# Engineering a minibinder against an Stc1 domain-containing protein

The target is an Stc1 domain-containing protein from the fungal group Dikarya, possibly represented here by a single domain.

Target sequence: MSDTTATSVEINDALFCQPHLKEICEDCSFDGREENDAFFGFDPIDREGIEAPSASPNKDGVYQCKKHSSTTCSQCFGWKKQITRSRTAAKKAGKKAGGGSNLY

Starting 90-residue minibinder: QLHHPGFYLKLEKLDSSNISEKEYRSVLRKSFYLASKLKRKKIPKSYQTFYETIIIDGKIFRLEIDMNWYPDKNGDYNYPDVIVKFKLIN

Structure prediction before any mutation:
Amino acid sequence: MSDTTATSVEINDALFCQPHLKEICEDCSFDGREENDAFFGFDPIDREGIEAPSASPNKDGVYQCKKHSSTTCSQCFGWKKQITRSRTAAKKAGKKAGGGSNLY
Amino acid sequence: QLHHPGFYLKLEKLDSSNISEKEYRSVLRKSFYLASKLKRKKIPKSYQTFYETIIIDGKIFRLEIDMNWYPDKNGDYNYPDVIVKFKLIN
Repeated sequence: MSDTTATSVEINDALFCQPHLKEICEDCSFDGREENDAFFGFDPIDREGIEAPSASPNKDGVYQCKKHSSTTCSQCFGWKKQITRSRTAAKKAGKKAGGGSNLY
Repeated sequence: QLHHPGFYLKLEKLDSSNISEKEYRSVLRKSFYLASKLKRKKIPKSYQTFYETIIIDGKIFRLEIDMNWYPDKNGDYNYPDVIVKFKLIN
């Protein structure tokens, strides 16, 4: 994918839609699963999206966790672990490689 | 440099232009994405070069993606070394 039409933000190495902080957002026409899978070392799979509900921007616009005011919090922003759990659930449900993105 | 479990990727900036850390990270993320897609094509050549153009915040970047597949101990070509060279062209 060489282009995207949705505004996104990066929170501790994972990409989310800017307005809703969702990895998959129909309202934003955004699906970041393939980029995030690739960045964390996974081949893509049709899995549930992760979300960052505990994140808000600080005064510099960098997203931090609400509980610890950390931009790199391993507890709140442990995306690789959350993605791994979502991938395991997708495999149990018989999902195949290739997320729902049509951008290529 | 970041390590991808299925390949090694090195990002090299070819020009002297100033770009922000956010822009550099965006190029890095797109580089992993593009390399991952190209790796999945399972190409039998030991060395290949691909060219991509990406747009980040209105800036146009030209990427040269050099993939070099080496056989593993079992003779499988599953571990490419990837060098992504990029420059700002607008």

The target site combines acidic residues (Glu10, Asp13, Glu34 and Glu35), a nonpolar helical patch (Ala38 and Phe39) and a loop running from Gly41 to Pro44. The binder approaches it mainly with helix 1.

All structures are computed rather than measured, as is every verdict on binding. Each design makes substitutions in the template, the best binder so far; residues belong to the binder unless assigned to the target.

## 1. Arg25Met/Leu28Ile/Ile55Val

In helix 1, Arg25 forms salt bridges with target Glu10 and Asp13, and Leu28 rests against target Phe39. Ile55, in strand 3, has no steady contact. Incorporating these substitutions is predicted to reduce affinity sharply. No reliable binding pose emerges, possibly because methionine cannot pair with the acids.

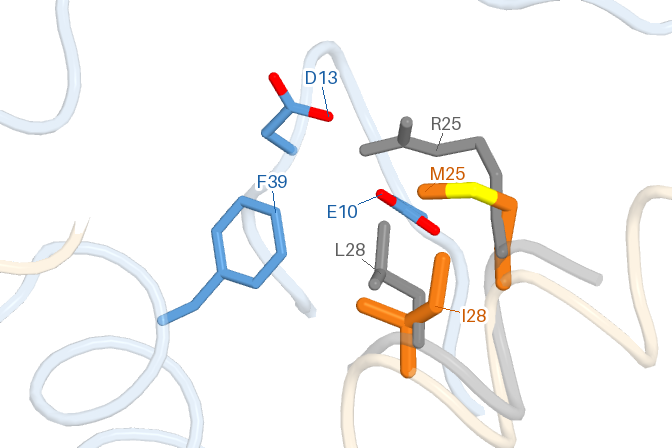
Arg25Met/Leu28Ile near target Glu10, Asp13 and Phe39, with old side chains gray, new ones orange and target residues blue. Here and below, any dashes link polar atoms that lie close in one sampled model; some don't hold up in repeat predictions, and the text doesn't count them.

## 2. Arg25Met/Arg29Glu/Lys30Tyr

Like Arg25, Arg29 pairs with target Glu10; it also hydrogen-bonds to the target's Asn36 and Asp13 backbone and lies against its Phe39. Lys30 pairs with target Glu35. This combination is expected to impair binding severely. The complex is not convincingly modelled, plausibly because three positive charges vanish and a negative one faces an acidic surface.

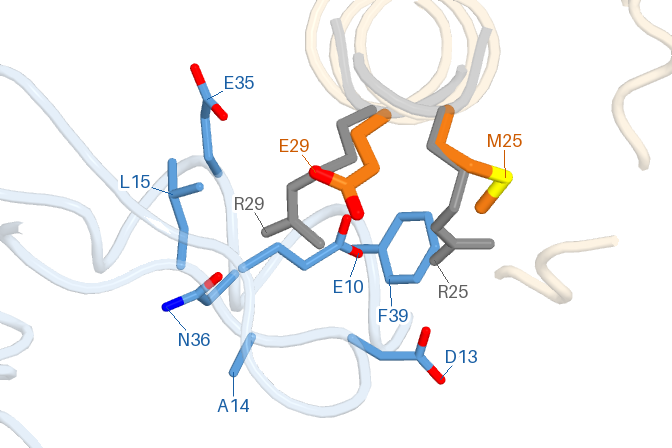
Arg29Glu/Arg25Met overlaid on the template pose, near target Glu10, Asp13 and Glu35.

## 3. Arg25Gln

Only Arg25, the partner of target Glu10 and Asp13, changes here. Once Arg25Gln is made, the predicted interaction is badly undermined. No dependable pose remains, suggesting that a neutral polar side chain cannot replace the salt bridges.

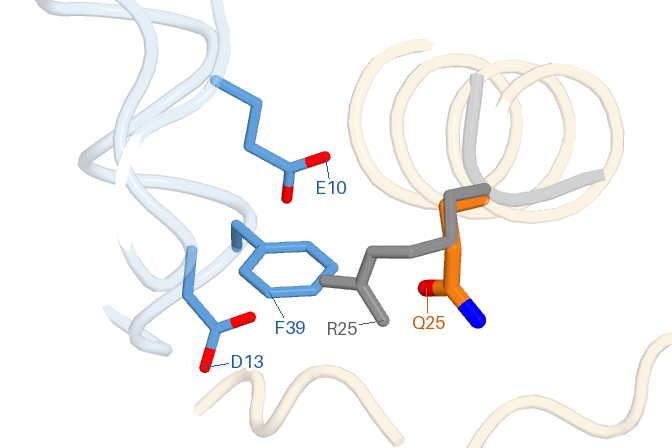
Arg25Gln overlaid on the template pose, near target Glu10 and Asp13.

## 4. Leu34Tyr

Leu34 lies in helix 1 without steadily touching the target. Incorporating Leu34Tyr is expected to boost affinity, and this design becomes the template. Tyrosine makes no steady contact either, but Lys37 now packs against target Leu103, so the benefit may be indirect.

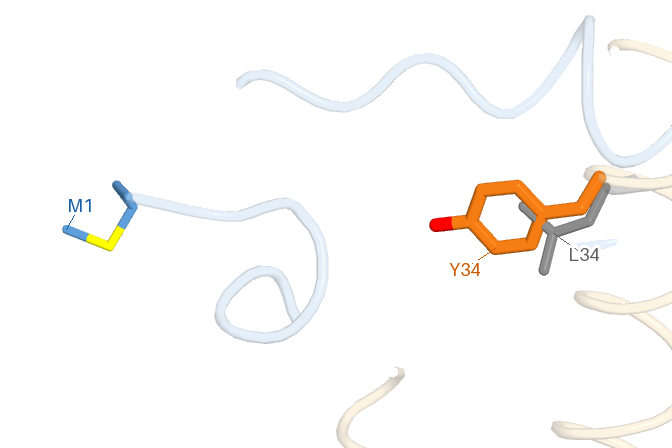
Leu34Tyr with target Met1.

## 5. Arg40Gly

Arg40, in helix 1, pairs with target Glu34 and leans on target Asp43 and Pro44. Arg40Gly is predicted to impair binding. Glycine keeps none of these contacts, and Leu2 leaves target Phe39. Lost packing, lost charge or a more flexible helix could each contribute.

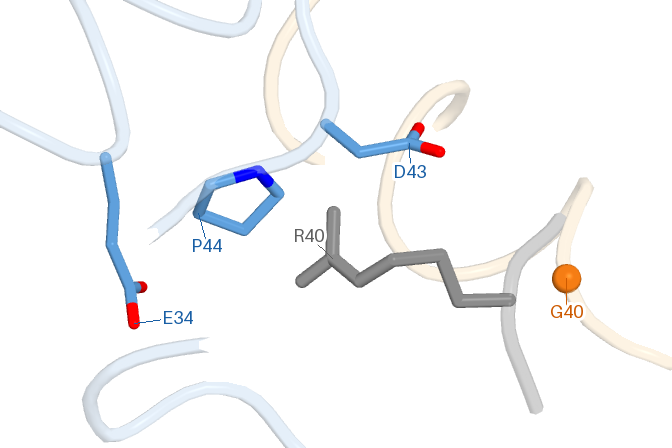
Arg40Gly near target Glu34, Asp43 and Pro44.

## 6. Arg29Met/Lys30Thr/Lys41Arg

In this template, Arg29 bridges target Glu10 and Glu35, Lys30 also pairs with the latter, and Lys41 grazes target Tyr104. Once all three are replaced, the computed interaction is greatly weakened. The binder finds no clear pose, likely because methionine and threonine cannot form the salt bridges.

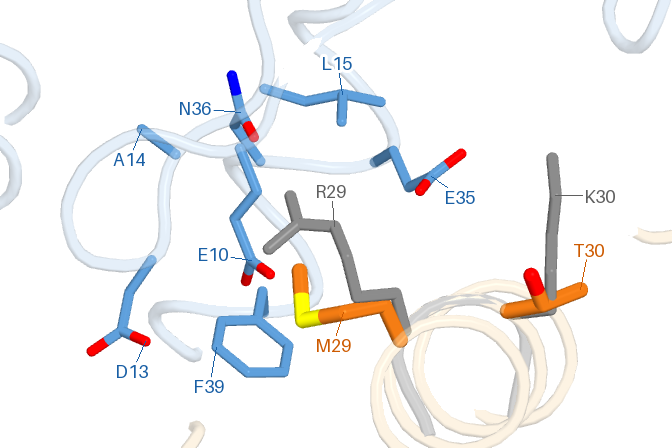
Arg29Met/Lys30Thr overlaid on the template pose, near target Glu10, Glu35 and Phe39.

## 7. Leu2Val/Arg29Glu/Lys37Phe

Leu2, in strand 1, touches target Phe39; Arg29 bridges target Glu10 and Glu35; and Lys37 engages target Glu34 and Leu103. Incorporating this set is predicted to reduce affinity greatly. No credible complex forms. Repulsion at Glu29 is a likely cause, although its effect is not isolated.

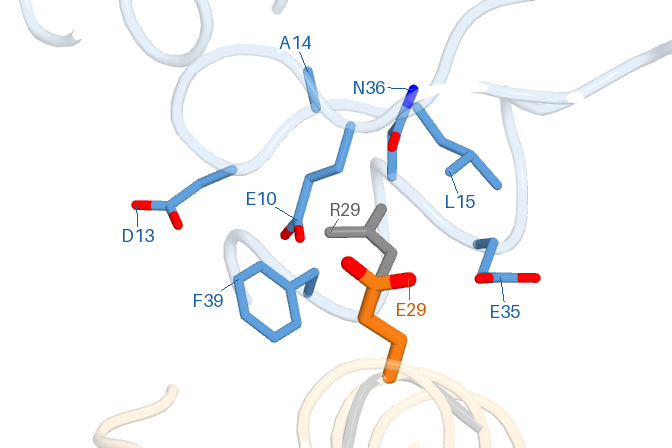
Arg29Glu overlaid on the template pose, near target Glu10, Asp13 and Glu35.

## 8. His4Asn/Pro5Ser/Met67Phe

His4, in strand 1, hydrogen-bonds to the target's Ala38 backbone and, with Pro5, meets target Gly41. Met67, in strand 4, has no steady contact. These substitutions make little difference to predicted binding, and the template stays. The pose shifts, Asn4 and Ser5 only brush the target, and Lys37 stops packing against target Leu103. The original contacts at positions 4 and 5 appear dispensable.

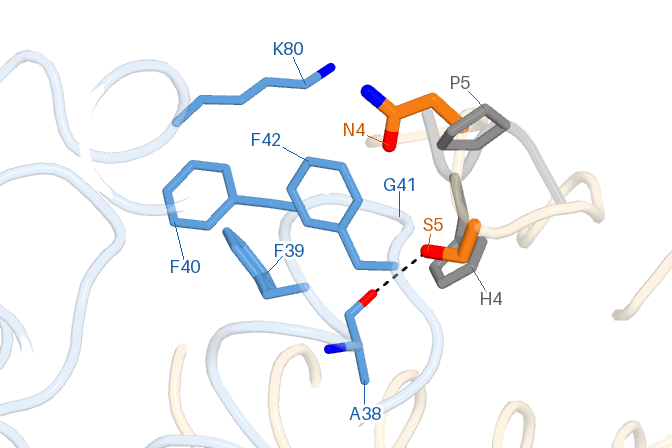
His4Asn/Pro5Ser near target Ala38, Phe39 and Gly41.

## 9. Pro5Gln

Loop residue Pro5 rests on target Gly41. Once Pro5Gln is made, the predicted interaction is roughly preserved, and the template is retained. Gln5 skims target Gly41 and Phe42, while His4 gains a backbone hydrogen bond with target Phe39 and packing against target Phe40, perhaps in compensation.

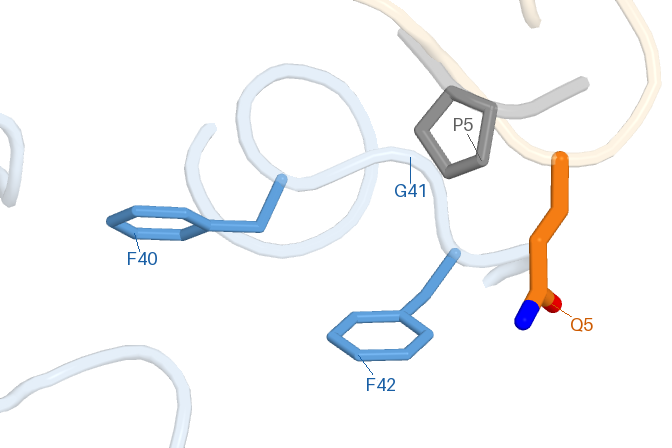
Pro5Gln near target Phe40, Gly41 and Phe42.

## 10. Glu64Arg

Glu64, in strand 4, has no steady target partner. Incorporating Glu64Arg is expected to reduce affinity. Arginine finds no partner either, the pose shifts, and Lys37 loses its packing against target Leu103. Direct contacts at position 64 do not explain the result.

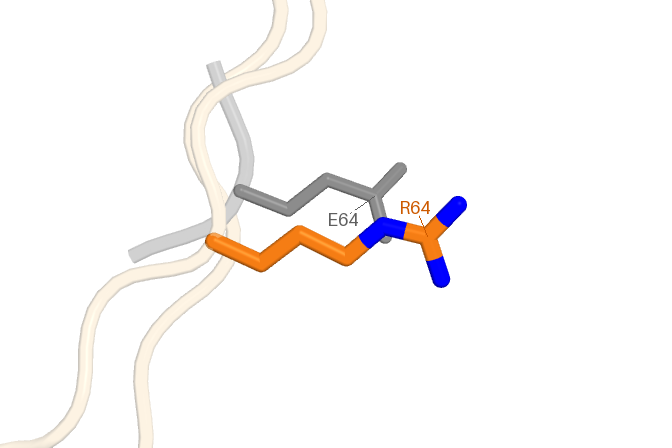
Glu64Arg, with no target residue close enough to draw.

## 11. Arg29Val

Arg29 reaches target Glu10, Asp13, Glu35, Asn36 and Phe39. Arg29Val is predicted to impair binding severely. No trustworthy pose is found, presumably because valine's short nonpolar side chain supplies none of the polar bonds.

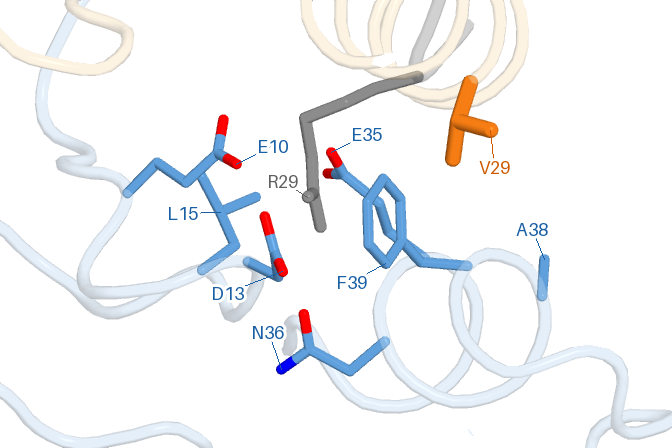
Arg29Val near target Glu10, Glu35, Asn36 and Phe39.

## 12. Arg29His/Ile43Leu/Lys87Glu

Arg29 holds the same network, whereas Ile43 in a loop and Lys87 in strand 5 lack steady contacts. Once these substitutions are made, the modelled interaction is strengthened, and all three enter the template. His29 hydrogen-bonds to target Glu10 and packs against target Leu15 and Phe39. Its ring may suit this partly polar, partly nonpolar spot, although the other two substitutions could contribute indirectly.

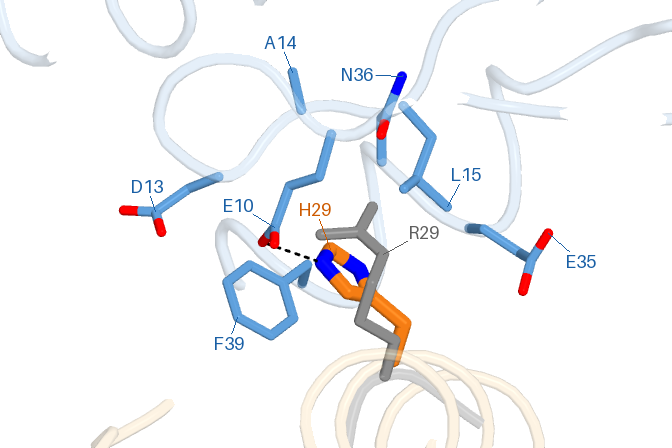
Arg29His near target Glu10, Leu15 and Phe39.

## 13. Ile56Ser

Ile56, in strand 3, makes no steady contact with the target. Incorporating Ile56Ser is predicted to reduce affinity sharply. The pose becomes uncertain, which the contacts do not explain; a small polar residue here may destabilize the binder's fold.

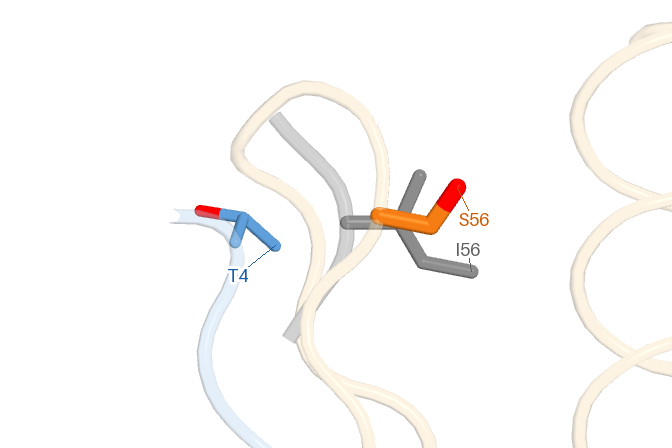
Ile56Ser overlaid on the template pose, with target Thr4.

## 14. Arg25Lys/Tyr34Leu/Leu43Ile

Arg25 bridges target Glu10 and Asp13, while positions 34 and 43, both without steady contacts, return to their starting residues. This combination is expected to impair binding greatly. No reliable pose survives despite the conserved charge, but either lysine or the reversions could be responsible.

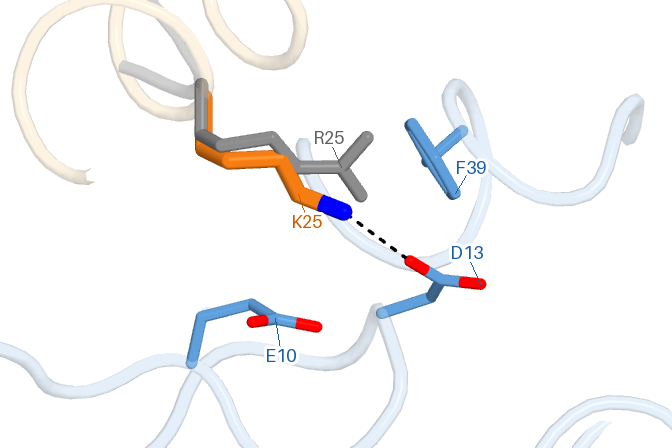
Arg25Lys near target Glu10, Asp13 and Phe39.

## 15. Arg25Lys

Arg25, which packs against target Glu10 besides forming its salt bridges, now changes alone. Once Arg25Lys is made, the predicted interaction is severely undermined. Lysine still pairs with target Glu10 and Asp13, but the pose shifts and hydrogen bonds disappear from His4 to target Ala38 and from His29 to target Glu10. Arginine's broad guanidinium group seems to set a geometry that charge alone cannot.

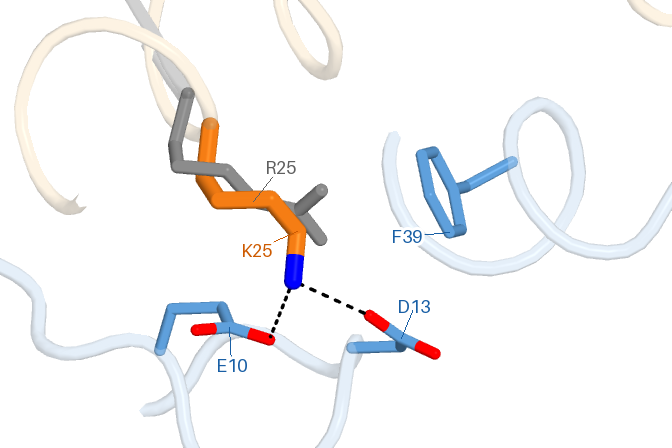
Arg25Lys beside target Glu10, Asp13 and Phe39.

## 16. Gly6Leu/Phe32Val/Thr53Leu

Phe32, in helix 1, covers target Ala38 and Phe39; Gly6 in a loop and Thr53 in strand 3 lack steady contacts. This set is predicted to improve binding, and it joins the template.

Val32 covers the same patch, and Leu6 grazes target Gly41. New hydrogen bonds link Lys22 to the target's Ser8 backbone and Tyr33 to target Glu34, and His29 packs against target Asp13. Meanwhile, His4 leaves target Gly41 and Arg40 loses its salt bridge. The smaller valine may let the helix settle better, but no single substitution can be credited.

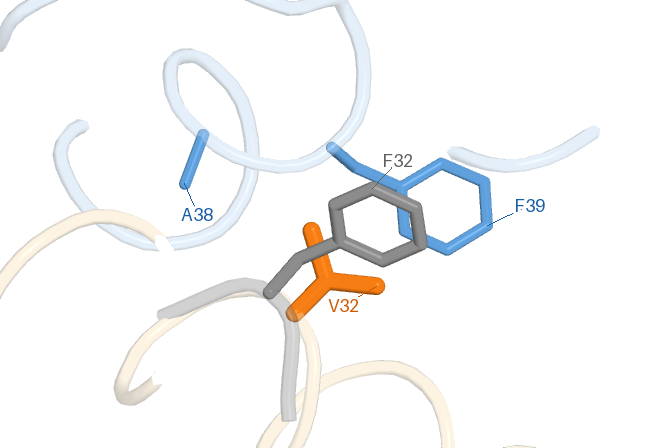
Phe32Val near target Ala38 and Phe39.

## 17. Pro5Leu/Arg25Trp/Tyr33Met

Pro5 meets target Gly41, Arg25 bridges target Glu10 and Asp13, and Tyr33 lies against target Glu34 and Glu35. Incorporating these substitutions is expected to reduce affinity greatly. No clear pose results. Given designs 3 and 15, losing Arg25 may be explanation enough.

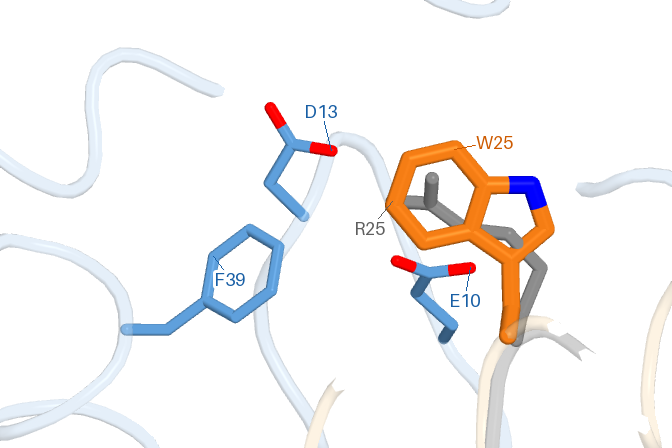
Arg25Trp overlaid on the template pose, near target Glu10 and Asp13.

## 18. Arg25Leu/His29Leu/Arg40Leu

Arg25 and His29 both engage target Glu10, and Arg40 rests on target Asp43 and Pro44. Changing all three to leucine is predicted to impair binding severely. The complex cannot be placed reliably, plausibly because nonpolar side chains leave the target's acids without partners.

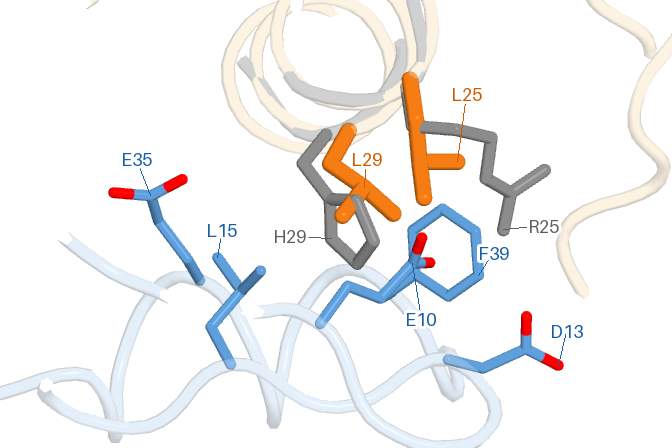
His29Leu/Arg25Leu overlaid on the template pose, near target Glu10, Asp13 and Leu15.

## 19. Leu6Gly/His29Arg/Val32Phe

Leu6 brushes target Gly41, His29 bonds to target Glu10, and Val32 covers target Ala38 and Phe39. Once all three revert to their starting residues, the computed interaction is greatly weakened. Arg29 regains its network, and Lys37 and Arg40 pair with target Glu34, but the pose shifts and the Lys22 and Tyr33 hydrogen bonds vanish. Bulkier residues at 29 and 32 may spoil the fit despite the added salt bridges.

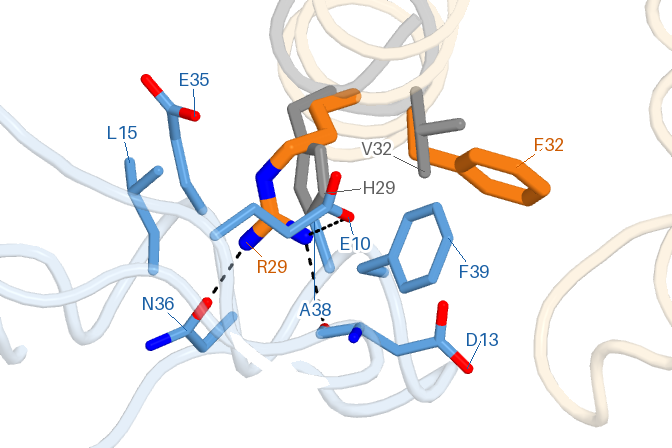
His29Arg/Val32Phe near target Glu10, Glu35, Ala38 and Phe39.

## What the target wants from a binder

Design 16 is the best overall and is predicted to bind far better than the start. It carries Gly6Leu/Arg29His/Phe32Val/Leu34Tyr/Ile43Leu/Thr53Leu/Lys87Glu.

Final sequence: QLHHPLFYLKLEKLDSSNISEKEYRSVLHKSVYYASKLKRKKLPKSYQTFYELIIIDGKIFRLEIDMNWYPDKNGDYNYPDVIVKFELIN

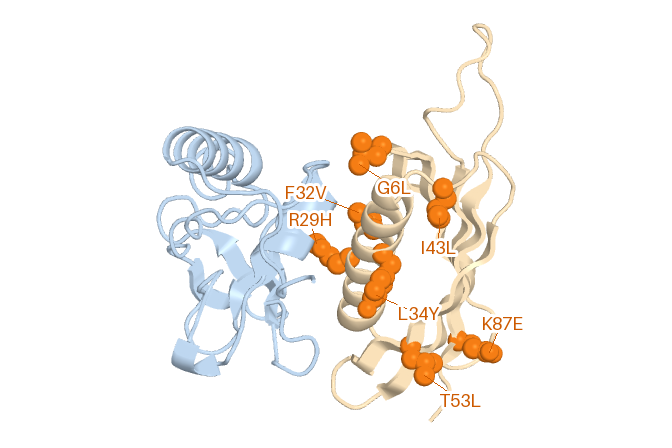
The final complex, with the target pale blue, the binder pale orange and side chains that differ from the start as orange spheres.

The predictions favor an interface carried by helix 1, with arginine specifically at 25 facing target Glu10 and Asp13. Position 29 appears to need a hydrogen-bond donor for target Glu10, and the best design uses histidine. Nonpolar Leu28 and compact Val32 cover target Phe39, Lys30 and Tyr33 engage target Glu35 and Glu34, and the long Arg40 side chain reaches the target loop. Tyrosine is favored over leucine at 34, while positions 4 and 5 tolerate some change.

The predictions disfavor replacing Arg25, even with lysine, placing acidic or purely nonpolar residues at 29, and putting glycine at 40. Away from the interface, they favor keeping Ile56 and Glu64. Overall, fit appears to matter more than simply adding positive charge or salt bridges.